The target was a cysteine-rich VLP domain-containing protein from Lachnospiraceae, possibly a single domain of it.

Target sequence: MPRTEKQGGRICRRCLLYEMAESAEYQNVYAYIEGLDDEIRAPKALYEKRLSCCKSCGMLLSGMCRACGCFVELRAAIAANRCPYEKWQR

Starting design, a 90-residue minibinder: SVREALLHLKILIALVHGYSEDLEAPGRRAREANLLLRNPSASDAEVARTFERAADMVIRIARRMGTRQGRRILRLAREFRRMYEAARRQ

Here is the predicted structure of the unmutated complex.
Amino acid sequence: MPRTEKQGGRICRRCLLYEMAESAEYQNVYAYIEGLDDEIRAPKALYEKRLSCCKSCGMLLSGMCRACGCFVELRAAIAANRCPYEKWQR
Amino acid sequence: SVREALLHLKILIALVHGYSEDLEAPGRRAREANLLLRNPSASDAEVARTFERAADMVIRIARRMGTRQGRRILRLAREFRRMYEAARRQ
């Protein structure tokens, strides 16, 4: 079998942002999550449930959902957000 | 840079996603932005068009949120527009 040419950098397909060694880009996303007002923030249990769903979802790629185009940690953190493929109960 | 401004705007799309009346529009704008961010050869016109559509959508949705977070998102969207305009002039 031929070796792949992309052996020098590894992409963690199943990782959330906090699980990856990160550039400044990922740190900016964390800053936005931490800065959310409580009035729109998803409760902790809901947030964790949503992330569990996304972590097992086939659309996840390196912290980002291919369906919604957004980082799932950011999308899940806001109570009013929903899953575009309806994989969250809420 | 223009690309930095687009990256920040993409994050704002995730923040307003659940407040959109058209559930497909935020995902469409986010996926368009992702395509351009992955393409270093994208034309200035393509980037400008994508940025303006996403910014207009974010601003429109944020005005309707009626929350303190919505007012913060408006301020950020205007700031990223200024960053984008400054970067274009270079």

The binder's helix 1 lay against the target's Val29, Tyr32, Phe71, Leu74 and Ile78, and made backbone hydrogen bonds to Asn81. Helix 2 met the target loop from Met64 to Gly69, while helix 4 and the loop before it reached target residues Gly35 to Ile40. All structures and outcomes came from computing and comparing modelled interfaces, and none was measured.

## Design 1: R68G

Given R68G, the model expected weaker binding than for the start. In the binder's helix 4, Arg68 had hydrogen-bonded through its backbone to the target's Glu39, whereas Gly68 only grazed Asp37. Glycine can make the same bond, but its flexibility may have loosened this end of the helix.

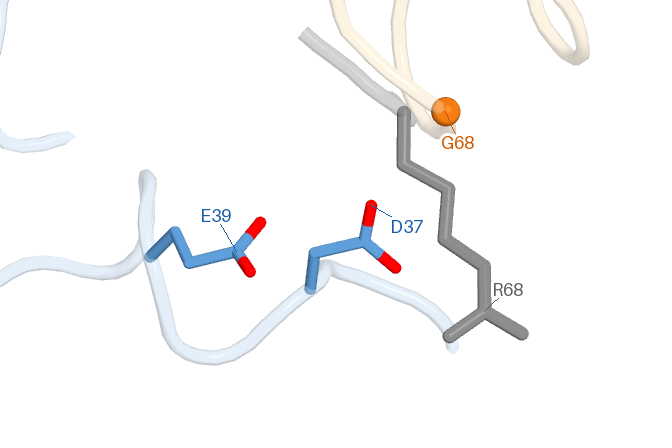
R68G near target Asp37 and Glu39, with the old side chain in gray, the new in orange and target residues in blue. Each close-up shows one of several predicted models, with close polar atoms joined by dashes; the description keeps to bonds found in a majority of the models.

## Design 2: L15A

The L15A variant was a weaker predicted binder than the start. Leu15, in helix 1, had packed against the target's Leu74 and Ile78. Ala15 touched Tyr32 instead, and the binder's His8 lost its hydrogen bond to that tyrosine. A methyl group was probably too short to cover the hydrophobic patch.

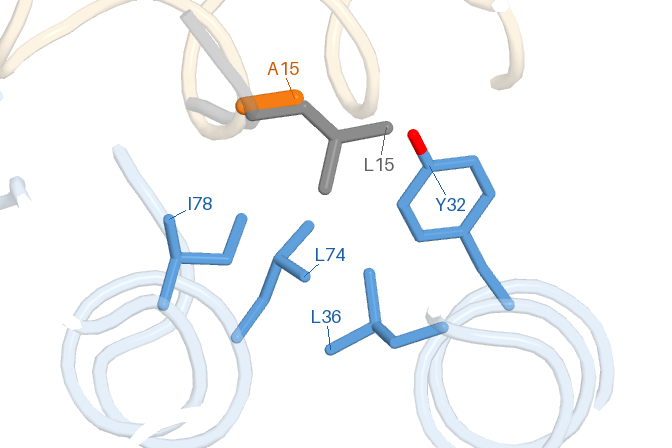
L15A with target Tyr32, Leu36, Leu74 and Ile78.

## Design 3: T67I

The T67I complex was predicted to hold far less tightly than the starting one. The binder's loop residue Thr67 had rested against the target's Glu39, but with isoleucine no reliable placement emerged. Threonine just before a helix often caps it through its hydroxyl, so the loss may have been structural.

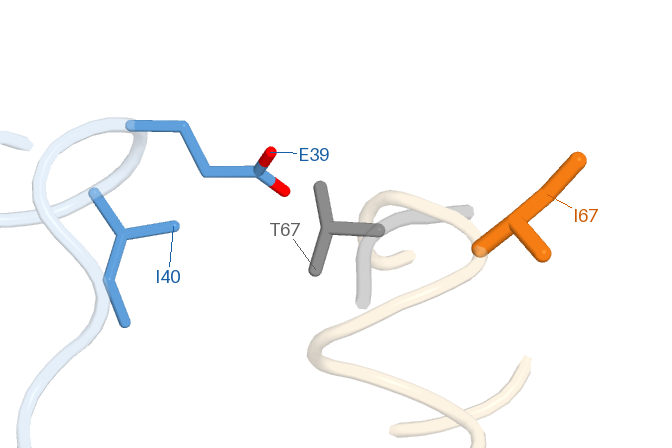
T67I, laid onto the earlier pose, beside target Glu39 and Ile40.

## Design 4: Q69K

With Q69K, expected binding fell sharply from the start. Gln69, in helix 4, had packed on the target's Leu36, Asp37 and Ile40 and formed two hydrogen bonds with Asp37. The lysine variant's position was uncertain, suggesting that a positive charge near that aspartate could not replace the neutral amide's fit.

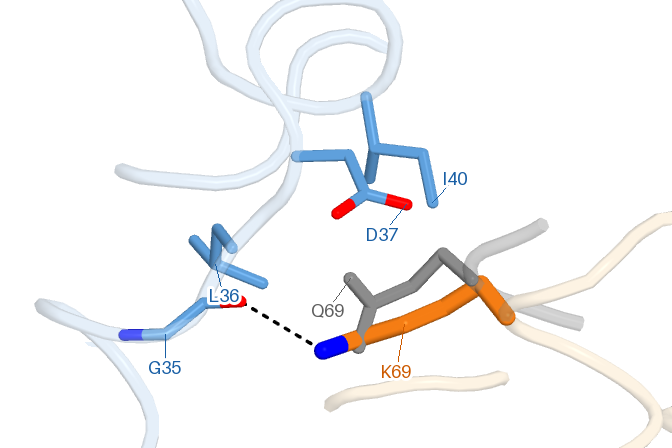
Q69K with target Gly35, Leu36, Asp37 and Ile40.

## Design 5: R31D

Set against the start, R31D was modelled as a much weaker binder. Arg31, in helix 2, had hydrogen-bonded to the backbone of the target's Ala67, and the variant could not be placed reliably. Short, negative aspartate presumably could neither reach that backbone nor donate a hydrogen bond to it.

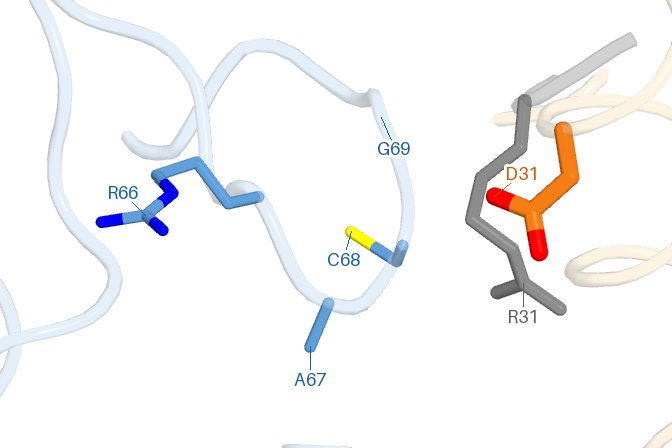
R31D beside target Arg66, Ala67, Cys68 and Gly69.

## Design 6: Q69V

The Q69V complex was computed to be far looser than the starting one, with no dependable arrangement. Valine lacks the reach and the amide that Gln69 had brought to the target's Asp37. Together with the lysine result, this pointed to a need for glutamine's particular shape and hydrogen bonding.

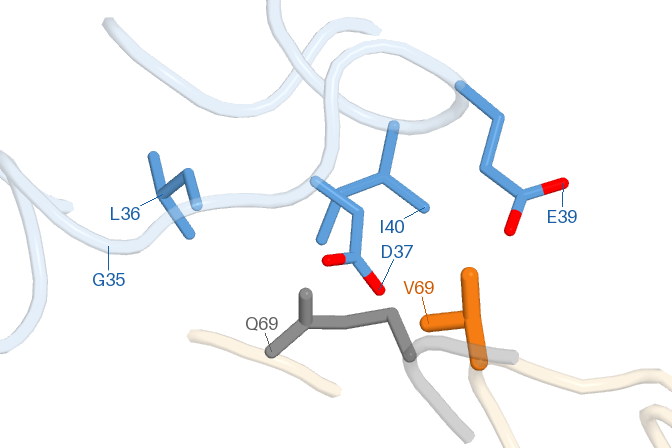
Q69V with target Gly35, Leu36, Asp37, Glu39 and Ile40.

## Design 7: L7H+A14S+Y19Q

Given L7H+A14S+Y19Q, the model expected much poorer binding than for the start. In helix 1, Leu7 had skimmed the target's Glu25, Ala14 had nestled against Cys70 and Leu74, and Tyr19 had covered Ala80. The variant had no clear binding position. Added polarity on a largely hydrophobic face was a plausible cause, though no substitution could be singled out.

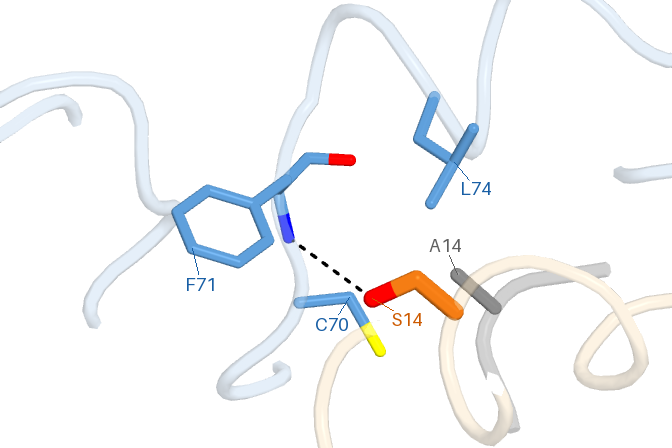
A14S with target Cys70, Phe71 and Leu74.

## Design 8: H8F+K10Y+F80A

The H8F+K10Y+F80A variant was a far weaker predicted binder than the start, and its placement was unreliable. In helix 1, His8 had hydrogen-bonded to the target's Tyr32 and Lys10 had packed on Phe71, while Phe80 in helix 4 had only brushed Tyr32. A lost bond, crowding or a hollowed binder core could each have contributed.

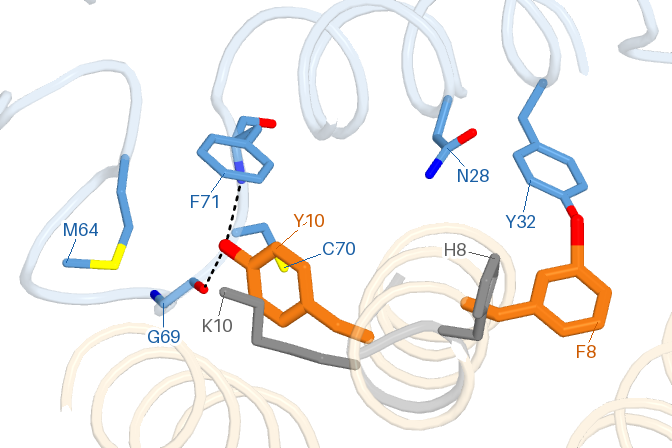
K10Y and H8F with target Asn28, Tyr32, Met64, Gly69, Cys70 and Phe71.

## Design 9: Y19W+T67S+F80M

The Y19W+T67S+F80M complex was predicted to bind less tightly than the start. Trp19 extended the tyrosine's contact with target Ala80 to Ile40 and Ile78, but Ser67 and Met80 kept no consistent hold on the target. The binder's Leu15 also left target Leu74 and Ile78, and Gln69 left Leu36. The larger ring may have displaced these neighbours, although its effect was not isolated.

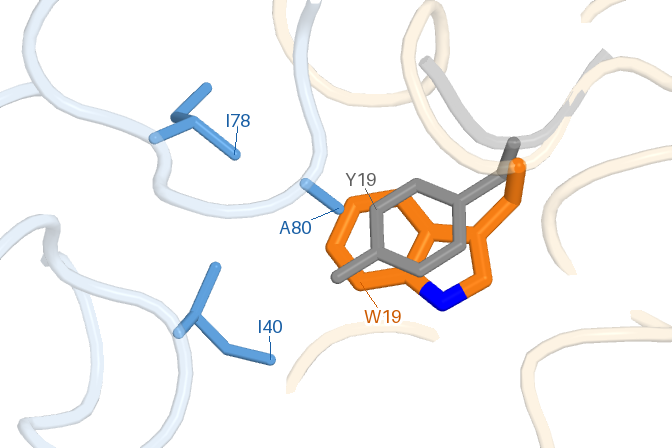
Y19W with target Ile40, Ile78 and Ala80.

## Design 10: I11M

With I11M, the model expected better binding than for the start. Met11, in helix 1, kept isoleucine's contacts with the target's Val29, Tyr32 and Leu74 and added Phe71. The longer, flexible chain probably fitted this hydrophobic surface better, even though the binder's Thr67 lost touch with target Glu39. This became the best design so far.

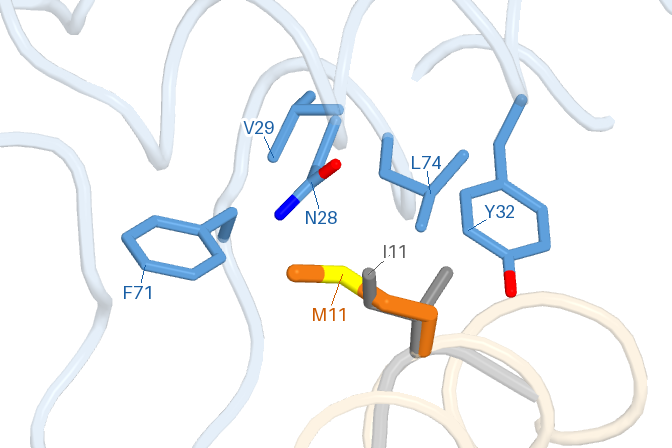
I11M with target Asn28, Val29, Tyr32, Phe71 and Leu74.

## Design 11: K10R

Added to I11M, K10R gave a roughly equivalent predicted binder. Lys10 had by now only skimmed the target's Met64, Gly69 and Phe71, whereas Arg10 formed a salt bridge with Glu25. The binder's Leu15 gained contact with target Tyr32, but His8 lost its hydrogen bond there. Gains and losses may have cancelled, and Lys10 was kept.

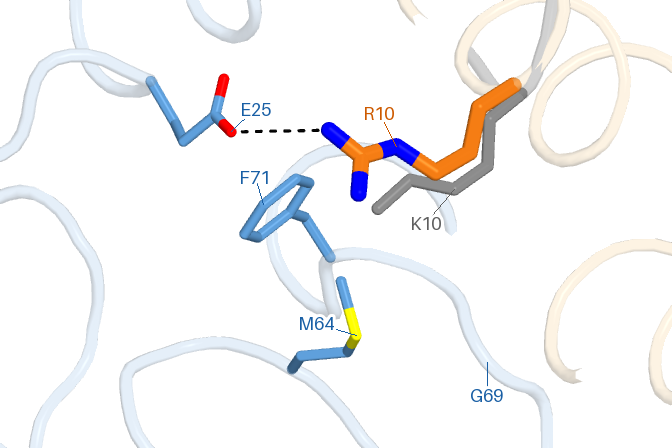
K10R with target Glu25, Met64, Gly69 and Phe71.

## Design 12: L15R

The L15R complex was modelled as much less tight than the best design so far, with no trustworthy placement. Arginine put a bulky charge where Leu15 had met the target's Leu74 and Ile78. Taken with the alanine result, this suggested that the patch needed a sizeable nonpolar partner.

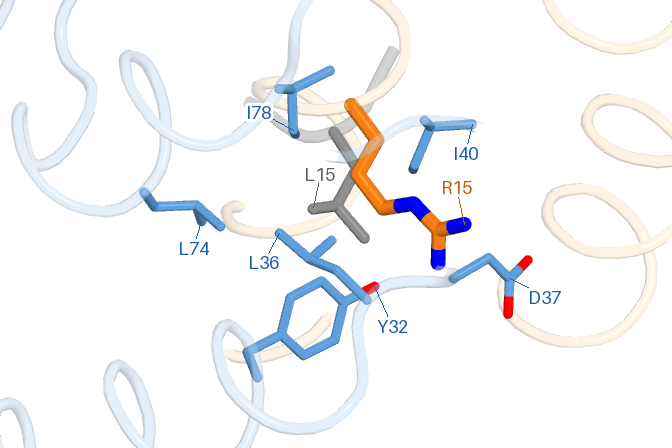
L15R with target Tyr32, Leu36, Asp37, Ile40, Leu74 and Ile78.

## Design 13: M11L+G27Y+T50V

Given M11L+G27Y+T50V, the model expected stronger binding than for the I11M design. Leu11 kept the target's Tyr32, Phe71 and Leu74 but lost Val29. In helix 2, Gly27 had hardly reached target Cys68, whereas Tyr27 packed on both Cys68 and Pro84. Position 50, in helix 3, had no lasting target contact before or after.

The binder's Leu12 and Leu15 also gained contact with target Tyr32, and His17 with Asn81. The new aromatic packing was a plausible contributor, but credit could not be divided. All three substitutions were carried forward as the best design so far.

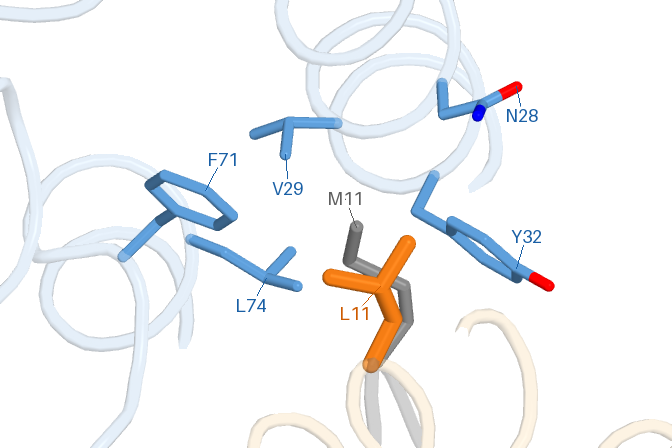
M11L with target Asn28, Val29, Tyr32, Phe71 and Leu74.

## Design 14: Y19D

The Y19D variant was a far weaker predicted binder than the best design so far, and its position on the target was uncertain. Tyr19 had covered the target's Ala80, near Ile40 and Ile78. A small, charged carboxylate probably made a poor substitute for a ring on this nonpolar surface.

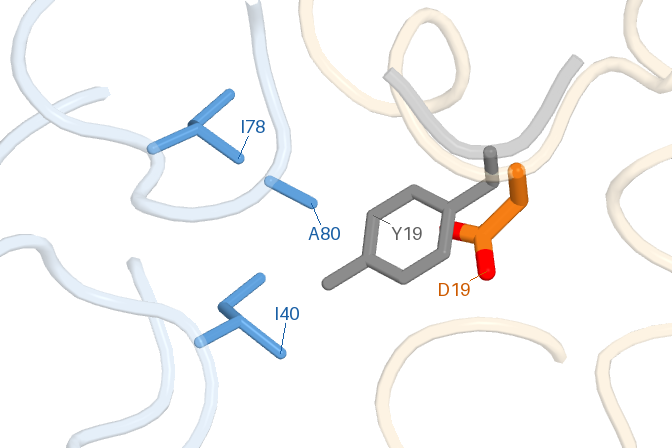
Y19D with target Ile40, Ile78 and Ala80.

## Design 15: K10L+L12H+A45E

The K10L+L12H+A45E complex was predicted to bind less tightly than the best design so far. Leu10, like the lysine, only grazed the target. His12 kept leucine's packing on target Tyr32 and added a hydrogen bond, while position 45 in helix 3 remained without stable contact. The binder's Leu7, His8 and Leu11 gained packing on target Asn28, Tyr32 and Val29 respectively, and Gln69 lost Leu36. These mostly added contacts did not explain the decline.

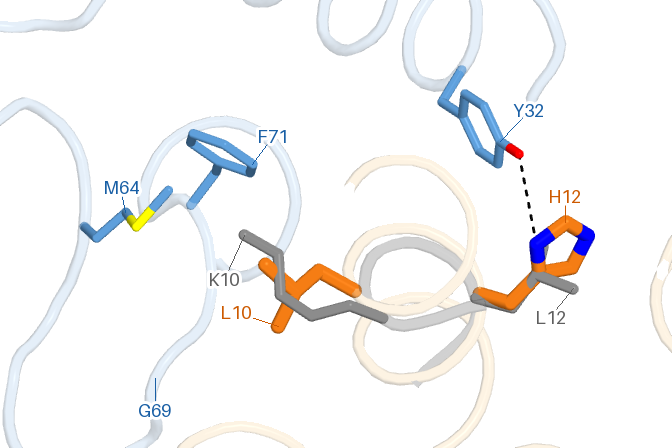
K10L and L12H with target Tyr32, Met64, Gly69 and Phe71.

## Design 16: Y19H+L23N+R72A

With Y19H+L23N+R72A, expected binding dropped far below the best design so far, and no reliable complex emerged. Tyr19 had packed on the target's Ala80, and Leu23 in helix 2 on Arg82. Arg72, in helix 4, had bonded to the backbone of target Gly35 and formed a salt bridge with Asp37. Alanine could make neither interaction and both packing residues became more polar, so the cost may have been shared.

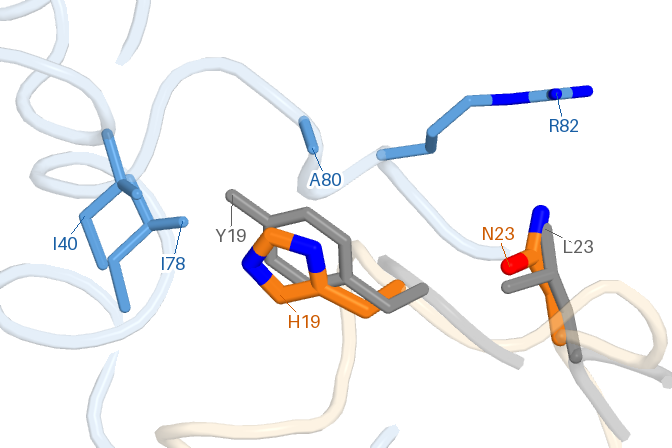
Y19H and L23N, laid onto the earlier pose, with target Ile40, Ile78, Ala80 and Arg82.

## The resulting design

Design 13 was the best overall, differing from the start by I11L+G27Y+T50V. Its predicted binding was far better than the start's, and its interface was modelled with confidence.

Final sequence: SVREALLHLKLLIALVHGYSEDLEAPYRRAREANLLLRNPSASDAEVARVFERAADMVIRIARRMGTRQGRRILRLAREFRRMYEAARRQ

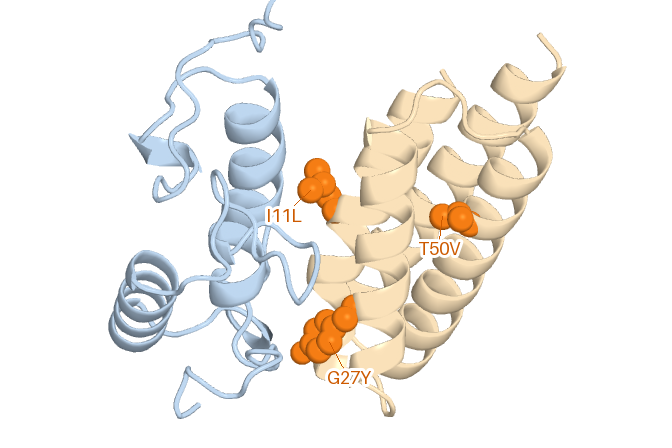
The final complex, with the target pale blue, the binder pale orange and side chains differing from the start as orange spheres.

## What the target wants from a binder

The predictions favored a nonpolar helix 1 face against the target's Tyr32, Phe71, Leu74 and Ile78, with methionine or leucine at binder position 11 and leucine at 15. The best design also kept small Ala14 and Gly18 bonded through their backbones to target Asn81, and aromatic Tyr19 over Ala80. Its Tyr27 covered target Cys68 and Pro84, though that substitution was never tried alone.

Around this core, the predictions favored polar groups that reach the target's backbone: binder Arg31 to Ala67, Gln69 to Asp37 and, less certainly, Arg72 to Gly35. They also favored keeping Thr67 and Arg68 at the start of helix 4. They argued against alanine or arginine at 15, aspartate at 19 or 31, isoleucine at 67, glycine at 68, and lysine or valine at 69. Extra contacts alone, such as a salt bridge to target Glu25, did not guarantee better predicted binding.